The target is a bacterial L-2-amino-thiazoline-4-carboxylic acid hydrolase.

Target sequence: MKGKMLYDLSKVGLLSRREIEARISGPLIRAFIEEFGEEKVLSVAERVISALGKGTGTEIAKGSAGGNGIEDFAREYIFKGSRPVEEGAPQDLSGKGSPGQGGEGKRYLSEGNAIEFLLYERGRERLFLDVIHCRFADMYRELGLSELGYLLSCGRDFALIEGFNPEIRLKRTKTLMEGGNCCDFRIEMKNL

Starting binder sequence: SDEDSLKLLFYLLAAVDALLNGDDDFYEEYQEAKDAFYERFGSADDPEVQEAFDIIDELFEENN

A model of the two together, with the target as the first chain:
């Protein structure tokens, strides 16, 4: 019996997709770095990954029946397949920590439990959340590719949001991938 | 040239993305890039690189 690949393309979630990409792109990028040096190779790879991210954002916007505002982005991408965590959890949901410290807000798990995040604000003008656990970062570490995780995953986010709607701006000052205590996503309209 | 060799990386990354979206339009470009990779780097003895190309080859088979 011909074994099917574990990667049924019609059913691949984002975490699995990033792992497939890492198993291909990681060794290739390293081979090119060894021959041509890190600066040149990472510049080319960043350009490609950003272009792919921008294309993904454009496709999400095309599929958005409600438009391309921040609430549409939240519905079509950030919250698609997500669920709130533990409605019966301990009542320490008051948010004792500040935003950006990974300490307060309503807690969610993304599709496939790929990330856990704290939501602070979701509306037409702003989408503010902190990612407090990231299985993508765990995956790159397990593959021995930690130094490429930002490039191959987090680095797409700015271009993806631009591709969805260039009037929306992402501000993010730290990531779990880079050793921060959270990923502090602050998504808002450029002309507030 | 170095610039031509770095274009190989672009084609390889783009082919992977297209394949994961179910688009095999890059098959001929991928084959050219793979051949050029081996010509530039020799028969790659790196098992991780060989596995990378094997995964890409299998992704093309799944799209057919």
């Amino acid at each position: 019996m011909k074994g099917k690949m574990l990667y049924d393309l019609s059913k691949v979630g984002l975490l699995s997709r990033r792992e497939i990409e890492a198993r291909i792109s990681g060794p290739l990028i390293r081979a090119f770095i060894e021959e041509f040096g890190e600066e040149k190779v990472l510049s080319v790879a960043e350009r490609v990954i950003s272009a792919l991210g921008k294309g993904t954002g454009t496709e999400i916007a095309k599929g958005s029946a409600g438009g391309n505002g921040i609430e549409d982005f939240a519905r079509e991408y950030i919250f698609k397949g997500s669920r709130p965590v533990e409605e019966g959890a301990p009542q320490d949901l008051s948010g004792k920590g500040s935003p950006g410290q990974g300490g307060e807000g309503k807690r969610y798990l993304s599709e496939g439990n790929a990330i856990e995040f704290l939501l602070y604000e979701r509306g037409r003008e702003r989408l503010f959340l902190d990612v407090i656990h990231c299985r993508f970062a765990d995956m790159y570490r397990e593959l021995g590719l930690s130094e490429l995780g930002y490039l191959l995953s987090c680095g797409r986010d700015f271009a993806l949001i631009e591709g969805f709607n260039p009037e929306i701006r992402l501000k993010r000052t730290k990531t779990l991938m880079e050793g921060g205590n959270c990923c502090d996503f602050r998504i808002e309209m450029k002309n507030l | 040239s170095d610039e031509d060799s770095l274009k190989l990386l672009f084609y390889l990354l783009a082919a992977v993305d297209a394949l994961l979206n179910g688009d095999d339009d890059f098959y001929e470009e991928y084959q050219e890039a793979k051949d050029a990779f081996y010509e530039r780097f020799g028969s790659a003895d790196d098992p991780e690189v060989q596995e990378a190309f094997d995964i890409i080859d299998e992704l093309f088979e799944e799209n057919n």

All structures and changes in binding described here are computed predictions, and none has been confirmed by measurement.

Summary for alanine 14 to isoleucine in the binder: a large predicted setback. Ala14, in the first helix, has no lasting contact with the target, and isoleucine only grazes the target's Val48. Meanwhile the binder's Leu20 loses its backbone hydrogen bond and its packing with the target's Arg17. The extra bulk may shift the helix for little return.

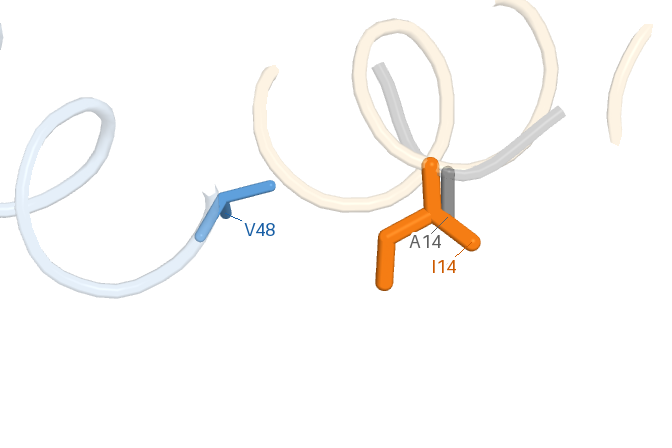
Alanine 14 to isoleucine beside the target's Val48, with the old side chain gray, the new one orange and target residues blue. These views use one predicted model apiece and draw its polar contacts as dashes; a bond that most other predictions lack is treated as absent in the text.

Carrying aspartate 2 to glutamate, the binder is expected to attach much less firmly. Either acid, at the start of the first helix, rests on the target's Phe36 and forms a salt bridge with its Lys40, and glutamate also lies against that lysine. The binder's Asp17 loses its salt bridge to the target's Arg17, but the local contacts do not explain so large a drop.

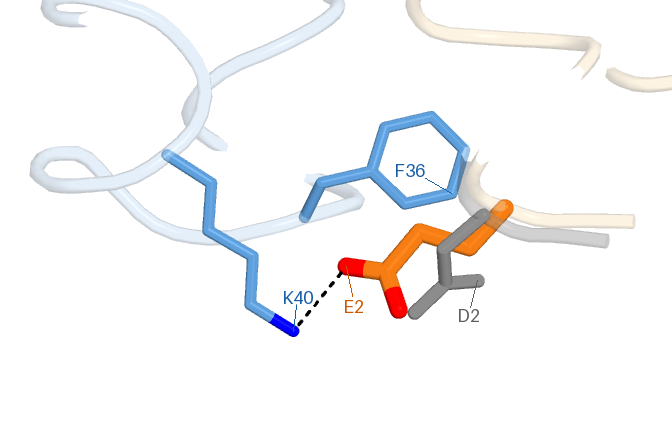
Aspartate 2 to glutamate, with the target's Phe36 and Lys40.

The variant combining leucine 6 to phenylalanine, leucine 9 to arginine and leucine 13 to glutamate loses much of its predicted affinity. No reliable binding pose emerges. In the template, the best design so far, these leucines form a hydrophobic stripe along the first helix that meets the target's Phe32, Phe36, Val41, Val44, Ala45 and Val48. Burying two charges there is probably costly, though the mutations cannot be judged separately.

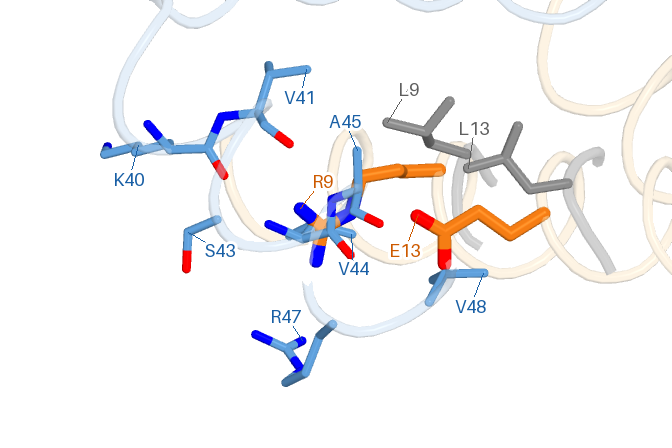
Leucine 9 to arginine and leucine 13 to glutamate, laid onto the template's pose near the target's Val41, Val44, Ala45 and Val48.

With leucine 9 to serine, leucine 13 to lysine and leucine 59 to phenylalanine, predicted affinity falls far below the template's. Again the binder cannot be placed with confidence. Polar residues replace two leucines of the stripe, a plausible cause, but the third helix also changes where Leu59 meets the target's Leu9.

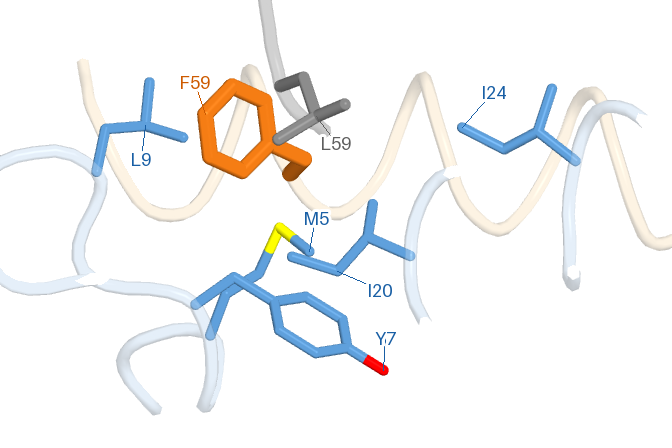
Leucine 59 to phenylalanine, laid onto the template's pose near the target's Tyr7, Leu9, Ile20 and Ile24.

If the binder undergoes asparagine 63 to leucine, the complex is predicted to form less readily. Asn63, in the binder's tail, brushes the target's Leu9, while leucine finds no steady partner. The binder's Leu12 and Val16 gain contacts, but its Asp17, Leu20 and Asn21 all lose polar bonds to the target's Arg17. That distant loss may account for the decline.

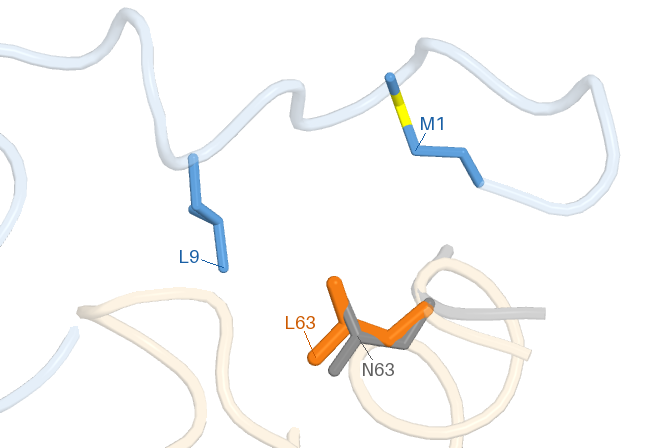
Asparagine 63 to leucine, with the target's Met1 and Leu9.

Summary for aspartate 2 to glutamate, serine 5 to alanine and aspartate 46 to asparagine: a predicted improvement. This variant becomes the template. Glu2 keeps the salt bridge to the target's Lys40, Ala5 sits on its Phe36 as serine did, and Asn46, in a loop, newly skims its Ala31. The stripe resettles: the binder's Leu9, Phe10 and Leu12 gain the target's Val41, Val44 and Phe32 respectively, while Leu6 and Leu12 give up other contacts.

Alanine favors a helix and suits an aromatic neighbor, which may help. Since Glu2 alone fares badly, the gain presumably depends on one or both of the other mutations.

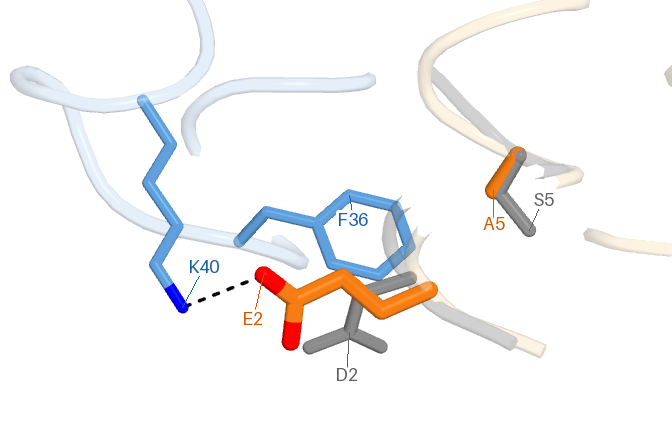
Aspartate 2 to glutamate and serine 5 to alanine, with the target's Phe36 and Lys40.

Carrying phenylalanine 41 to valine, the binder is expected to attach more firmly. The mutation is carried forward. In the second helix, phenylalanine lies against the target's Phe32 and Glu35, whereas valine meets Phe32 and Ala31, an entirely nonpolar pair. The binder's Leu6 regains the target's Val41, although the binder's Arg40 loses its salt bridge to Glu35. The smaller side chain may let the hydrophobic surfaces fit more closely.

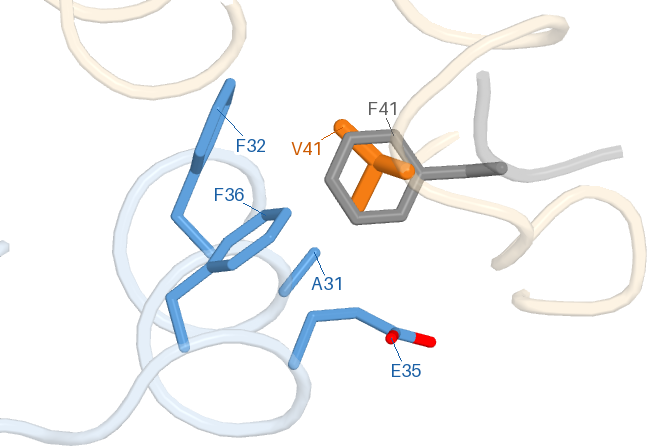
Phenylalanine 41 to valine, with the target's Ala31, Phe32, Glu35 and Phe36.

The phenylalanine 37 to alanine variant suffers a large loss of predicted affinity. One turn from the binder's Val41, Phe37 covers the target's Leu28, Ala31 and Phe32. Alanine holds none of them, and the binder's Leu8 also loses Phe32. Here the ring appears to fill space that a methyl group leaves empty.

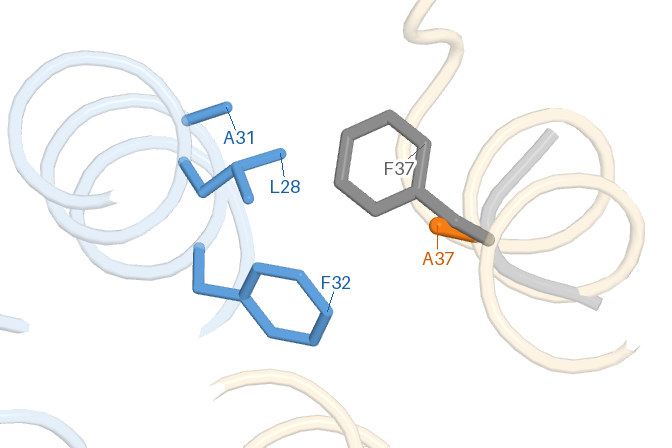
Phenylalanine 37 to alanine, with the target's Leu28, Ala31 and Phe32.

With leucine 6 to phenylalanine, leucine 20 to histidine and glutamate 48 to aspartate, computed affinity is greatly decreased relative to the template. The model gives no dependable pose. In the template, Leu6 nestles against the target's Lys40, Val41 and Val44, Leu20 against its Ile20 and Glu21, and Glu48 against its Pro27. Rings at both ends of the first helix may fit poorly, but no single mutation can be blamed.

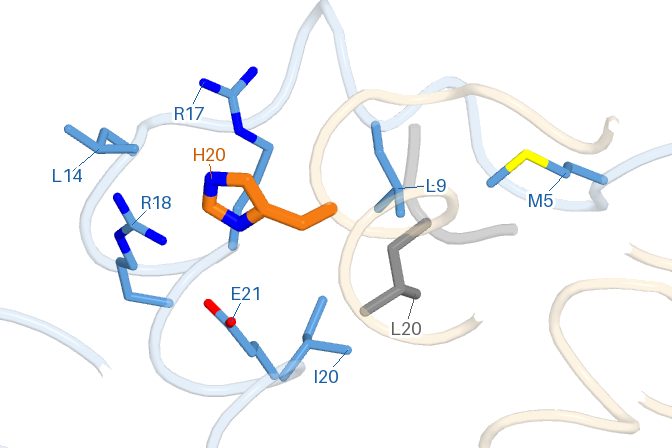
Leucine 20 to histidine, with target residues including Arg17, Ile20 and Glu21.

If the binder undergoes leucine 9 to isoleucine, the complex is predicted to form far less readily. Isoleucine keeps leucine's contacts with the target's Phe32, Val41 and Val44 and adds Ala45, so the contacts do not explain the result. Branching close to the backbone may strain the helix or the fit.

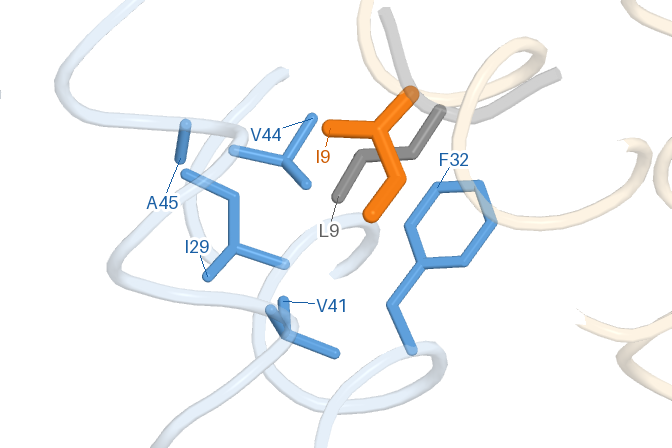
Leucine 9 to isoleucine, with the target's Ile29, Phe32, Val41, Val44 and Ala45.

Summary for alanine 52 to glutamate: a large predicted setback. Ala52, in the third helix, tucks against the target's Ile24 and Pro27, and with glutamate the binding position becomes uncertain. This nonpolar spot probably has no room for a long, charged side chain.

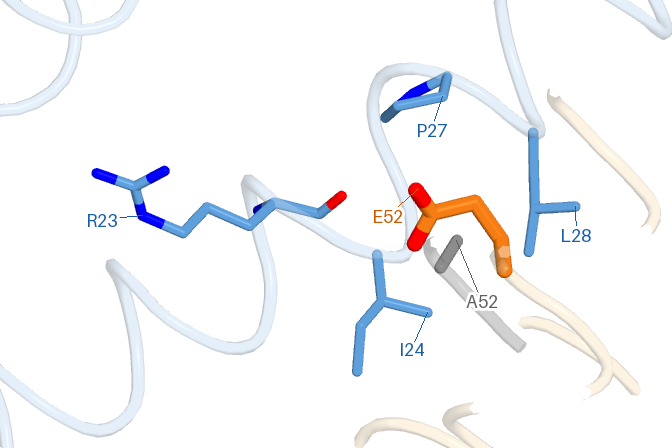
Alanine 52 to glutamate, with the target's Arg23, Ile24, Pro27 and Leu28.

Carrying glutamate 28 to aspartate, glutamate 48 to lysine and isoleucine 55 to leucine, the binder is expected to attach less firmly. Asp28 gains a faint contact with the target's Met1 and Lys2. Like their predecessors, Lys48 touches the target's Pro27 and Leu55 its Arg23 and Ile24, while the binder's Glu2 slips off the target's Phe36. A positive charge near the target's Arg23 and Arg30 could be unfavorable, but the cause is not isolated.

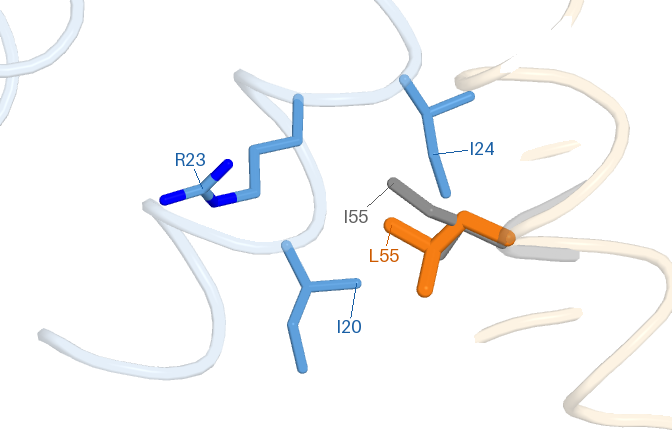
Isoleucine 55 to leucine, with the target's Ile20, Arg23 and Ile24.

The variant joining leucine 13 to glycine, glutamate 58 to leucine and glutamate 62 to glutamine loses much of its predicted affinity. It has no well-defined pose. The two glutamates have little or no target contact in the template, whereas Leu13 reaches the target's Ser25, Ile29, Ala45 and Val48. Glycine removes that side chain and tends to loosen helices, making it the likeliest cause.

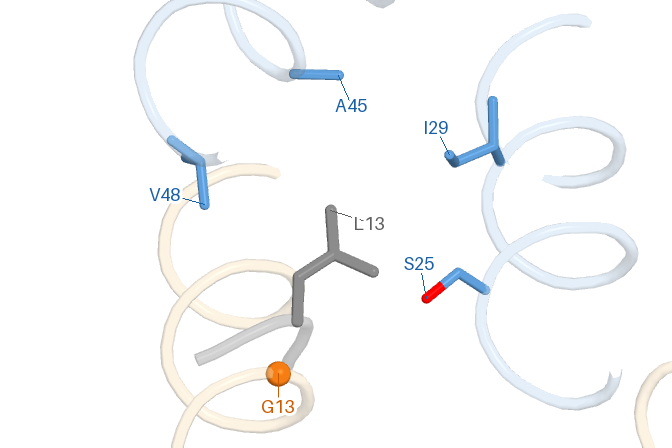
Leucine 13 to glycine, with the target's Ser25, Ile29, Ala45 and Val48.

With leucine 13 to arginine alone, predicted affinity drops far below the template's. This single mutation is enough to leave the binder without a trustworthy pose. Together with the variants carrying glutamate, lysine and glycine here, it suggests that the pocket between the target's Ile29, Ala45 and Val48 needs a substantial, uncharged hydrophobic group.

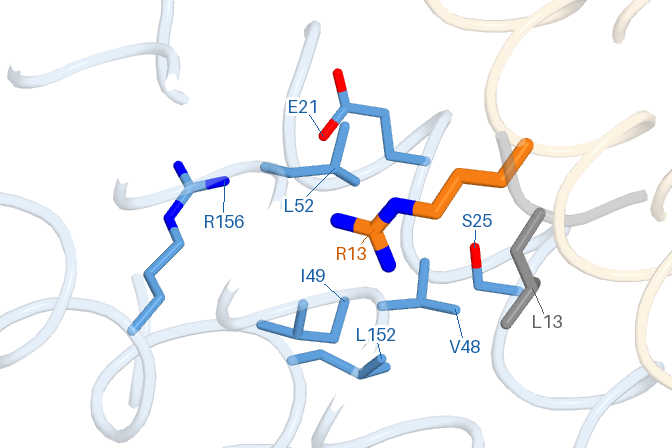
Leucine 13 to arginine, with target residues including Ser25, Val48, Leu52 and Arg156.

If the binder undergoes phenylalanine 10 to glutamate, the complex is predicted to form more readily. This variant is the new template. Phe10 lies across the target's Val44, Arg47 and Val48, while glutamate keeps Val48 and forms a salt bridge with Arg47. Unlike position 13, this site seems to be at the rim of the hydrophobic patch, where a charge can find a partner.

Elsewhere, the binder's Leu20 gains a backbone hydrogen bond with the target's Ser10 and contact with its Arg17, and the binder's Glu51 pairs with the target's Arg23. The binder's Leu13 and Ala52 lose touch with the target's Ser25 and Pro27 respectively.

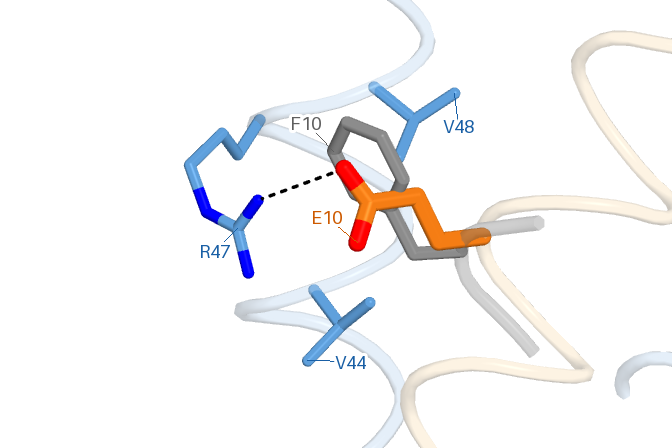
Phenylalanine 10 to glutamate, with the target's Val44, Arg47 and Val48.

Summary for glutamate 62 to glutamine: a roughly neutral change in the prediction. The template stays. Neither residue, in the binder's tail, holds a contact with the target. The binder's Asp25 and Glu28 pick up the target's Lys2, while the bond to the target's Ser10 and the contact between the binder's Ala52 and the target's Leu28 disappear, with no evident net effect.

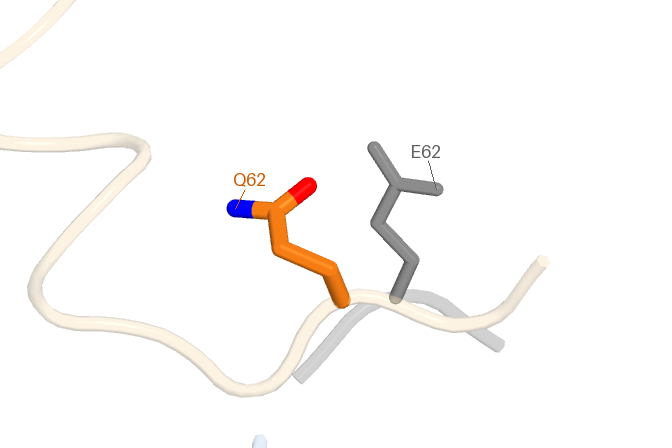
Glutamate 62 to glutamine, with no target residue close enough to be drawn.

Carrying valine 16 to threonine, the binder is expected to attach about as firmly as before. The mutation is not retained. Threonine, similar in shape to valine, keeps the target's Ile24 but loses its Glu21. The binder's Asp17 regains its salt bridge to the target's Arg17 and the bond to the target's Ser10 is lost, among other shifts. This first-helix position seems to tolerate a hydroxyl group.

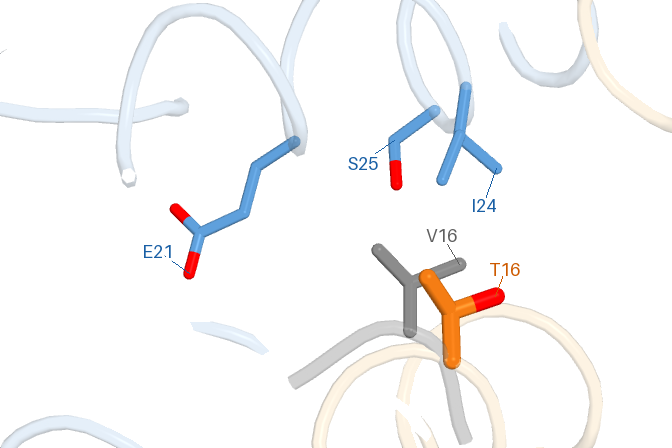
Valine 16 to threonine, with the target's Glu21, Ile24 and Ser25.

The variant with valine 16 to threonine, glutamate 39 to proline and arginine 40 to tyrosine shows a large loss of predicted affinity. Thr16 still meets the target's Ile24, Pro39 contacts nothing on the target, and Tyr40 rests on its Phe36, which arginine only brushed. However, the binder's Leu8 loses the target's Phe32, and the binder's Leu9 loses the target's Val41 and Val44. Threonine alone is neutral, so suspicion falls on the other two mutations, especially proline, which could distort the second helix.

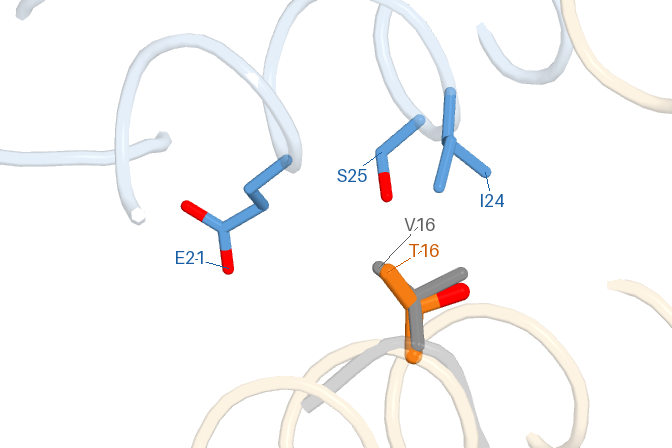
Valine 16 to threonine in the triple variant, with the target's Glu21, Ile24 and Ser25.

The best design carries aspartate 2 to glutamate, serine 5 to alanine, phenylalanine 10 to glutamate, phenylalanine 41 to valine and aspartate 46 to asparagine. It is predicted to bind far better than the starting binder, with a confidently modelled interface.

Final binder sequence: SEEDALKLLEYLLAAVDALLNGDDDFYEEYQEAKDAFYERVGSADNPEVQEAFDIIDELFEENN

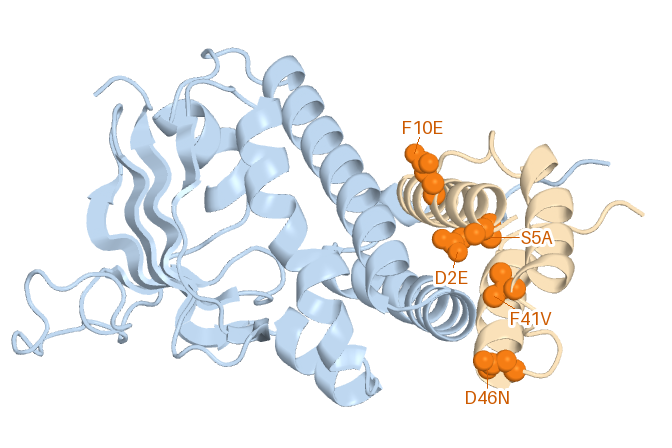
The whole final complex, with the target pale blue, the binder pale orange and side chains that differ from the start as orange spheres.

The predictions favor a binder that covers the target's hydrophobic helical surface, from Ile24 and Leu28 through Phe32 to Val41, Val44 and Val48, with closely fitting nonpolar side chains. On the binder, the strongest evidence is for leucine at 9 and 13, a large ring at 37, valine rather than phenylalanine at 41, and alanine at 14 and 52. Leu6 and Leu20 also contribute contacts, but are changed only alongside other positions.

Acidic residues suit the rim, where the binder's Glu2, Glu10, Asp17, Glu48 and Glu51 pair with the target's Lys40, Arg47, Arg156, Arg30 and Arg23 respectively. Of these, only Glu10 is shown to help on its own. The binder's tail also lies along the target's N-terminal loop in the final model. Positions 16 and 62 accept conservative mutations.

The predictions argue against charge at binder positions 13 and 52, isoleucine at 9 or 14, removing the ring at 37 and, more tentatively, proline in the second helix.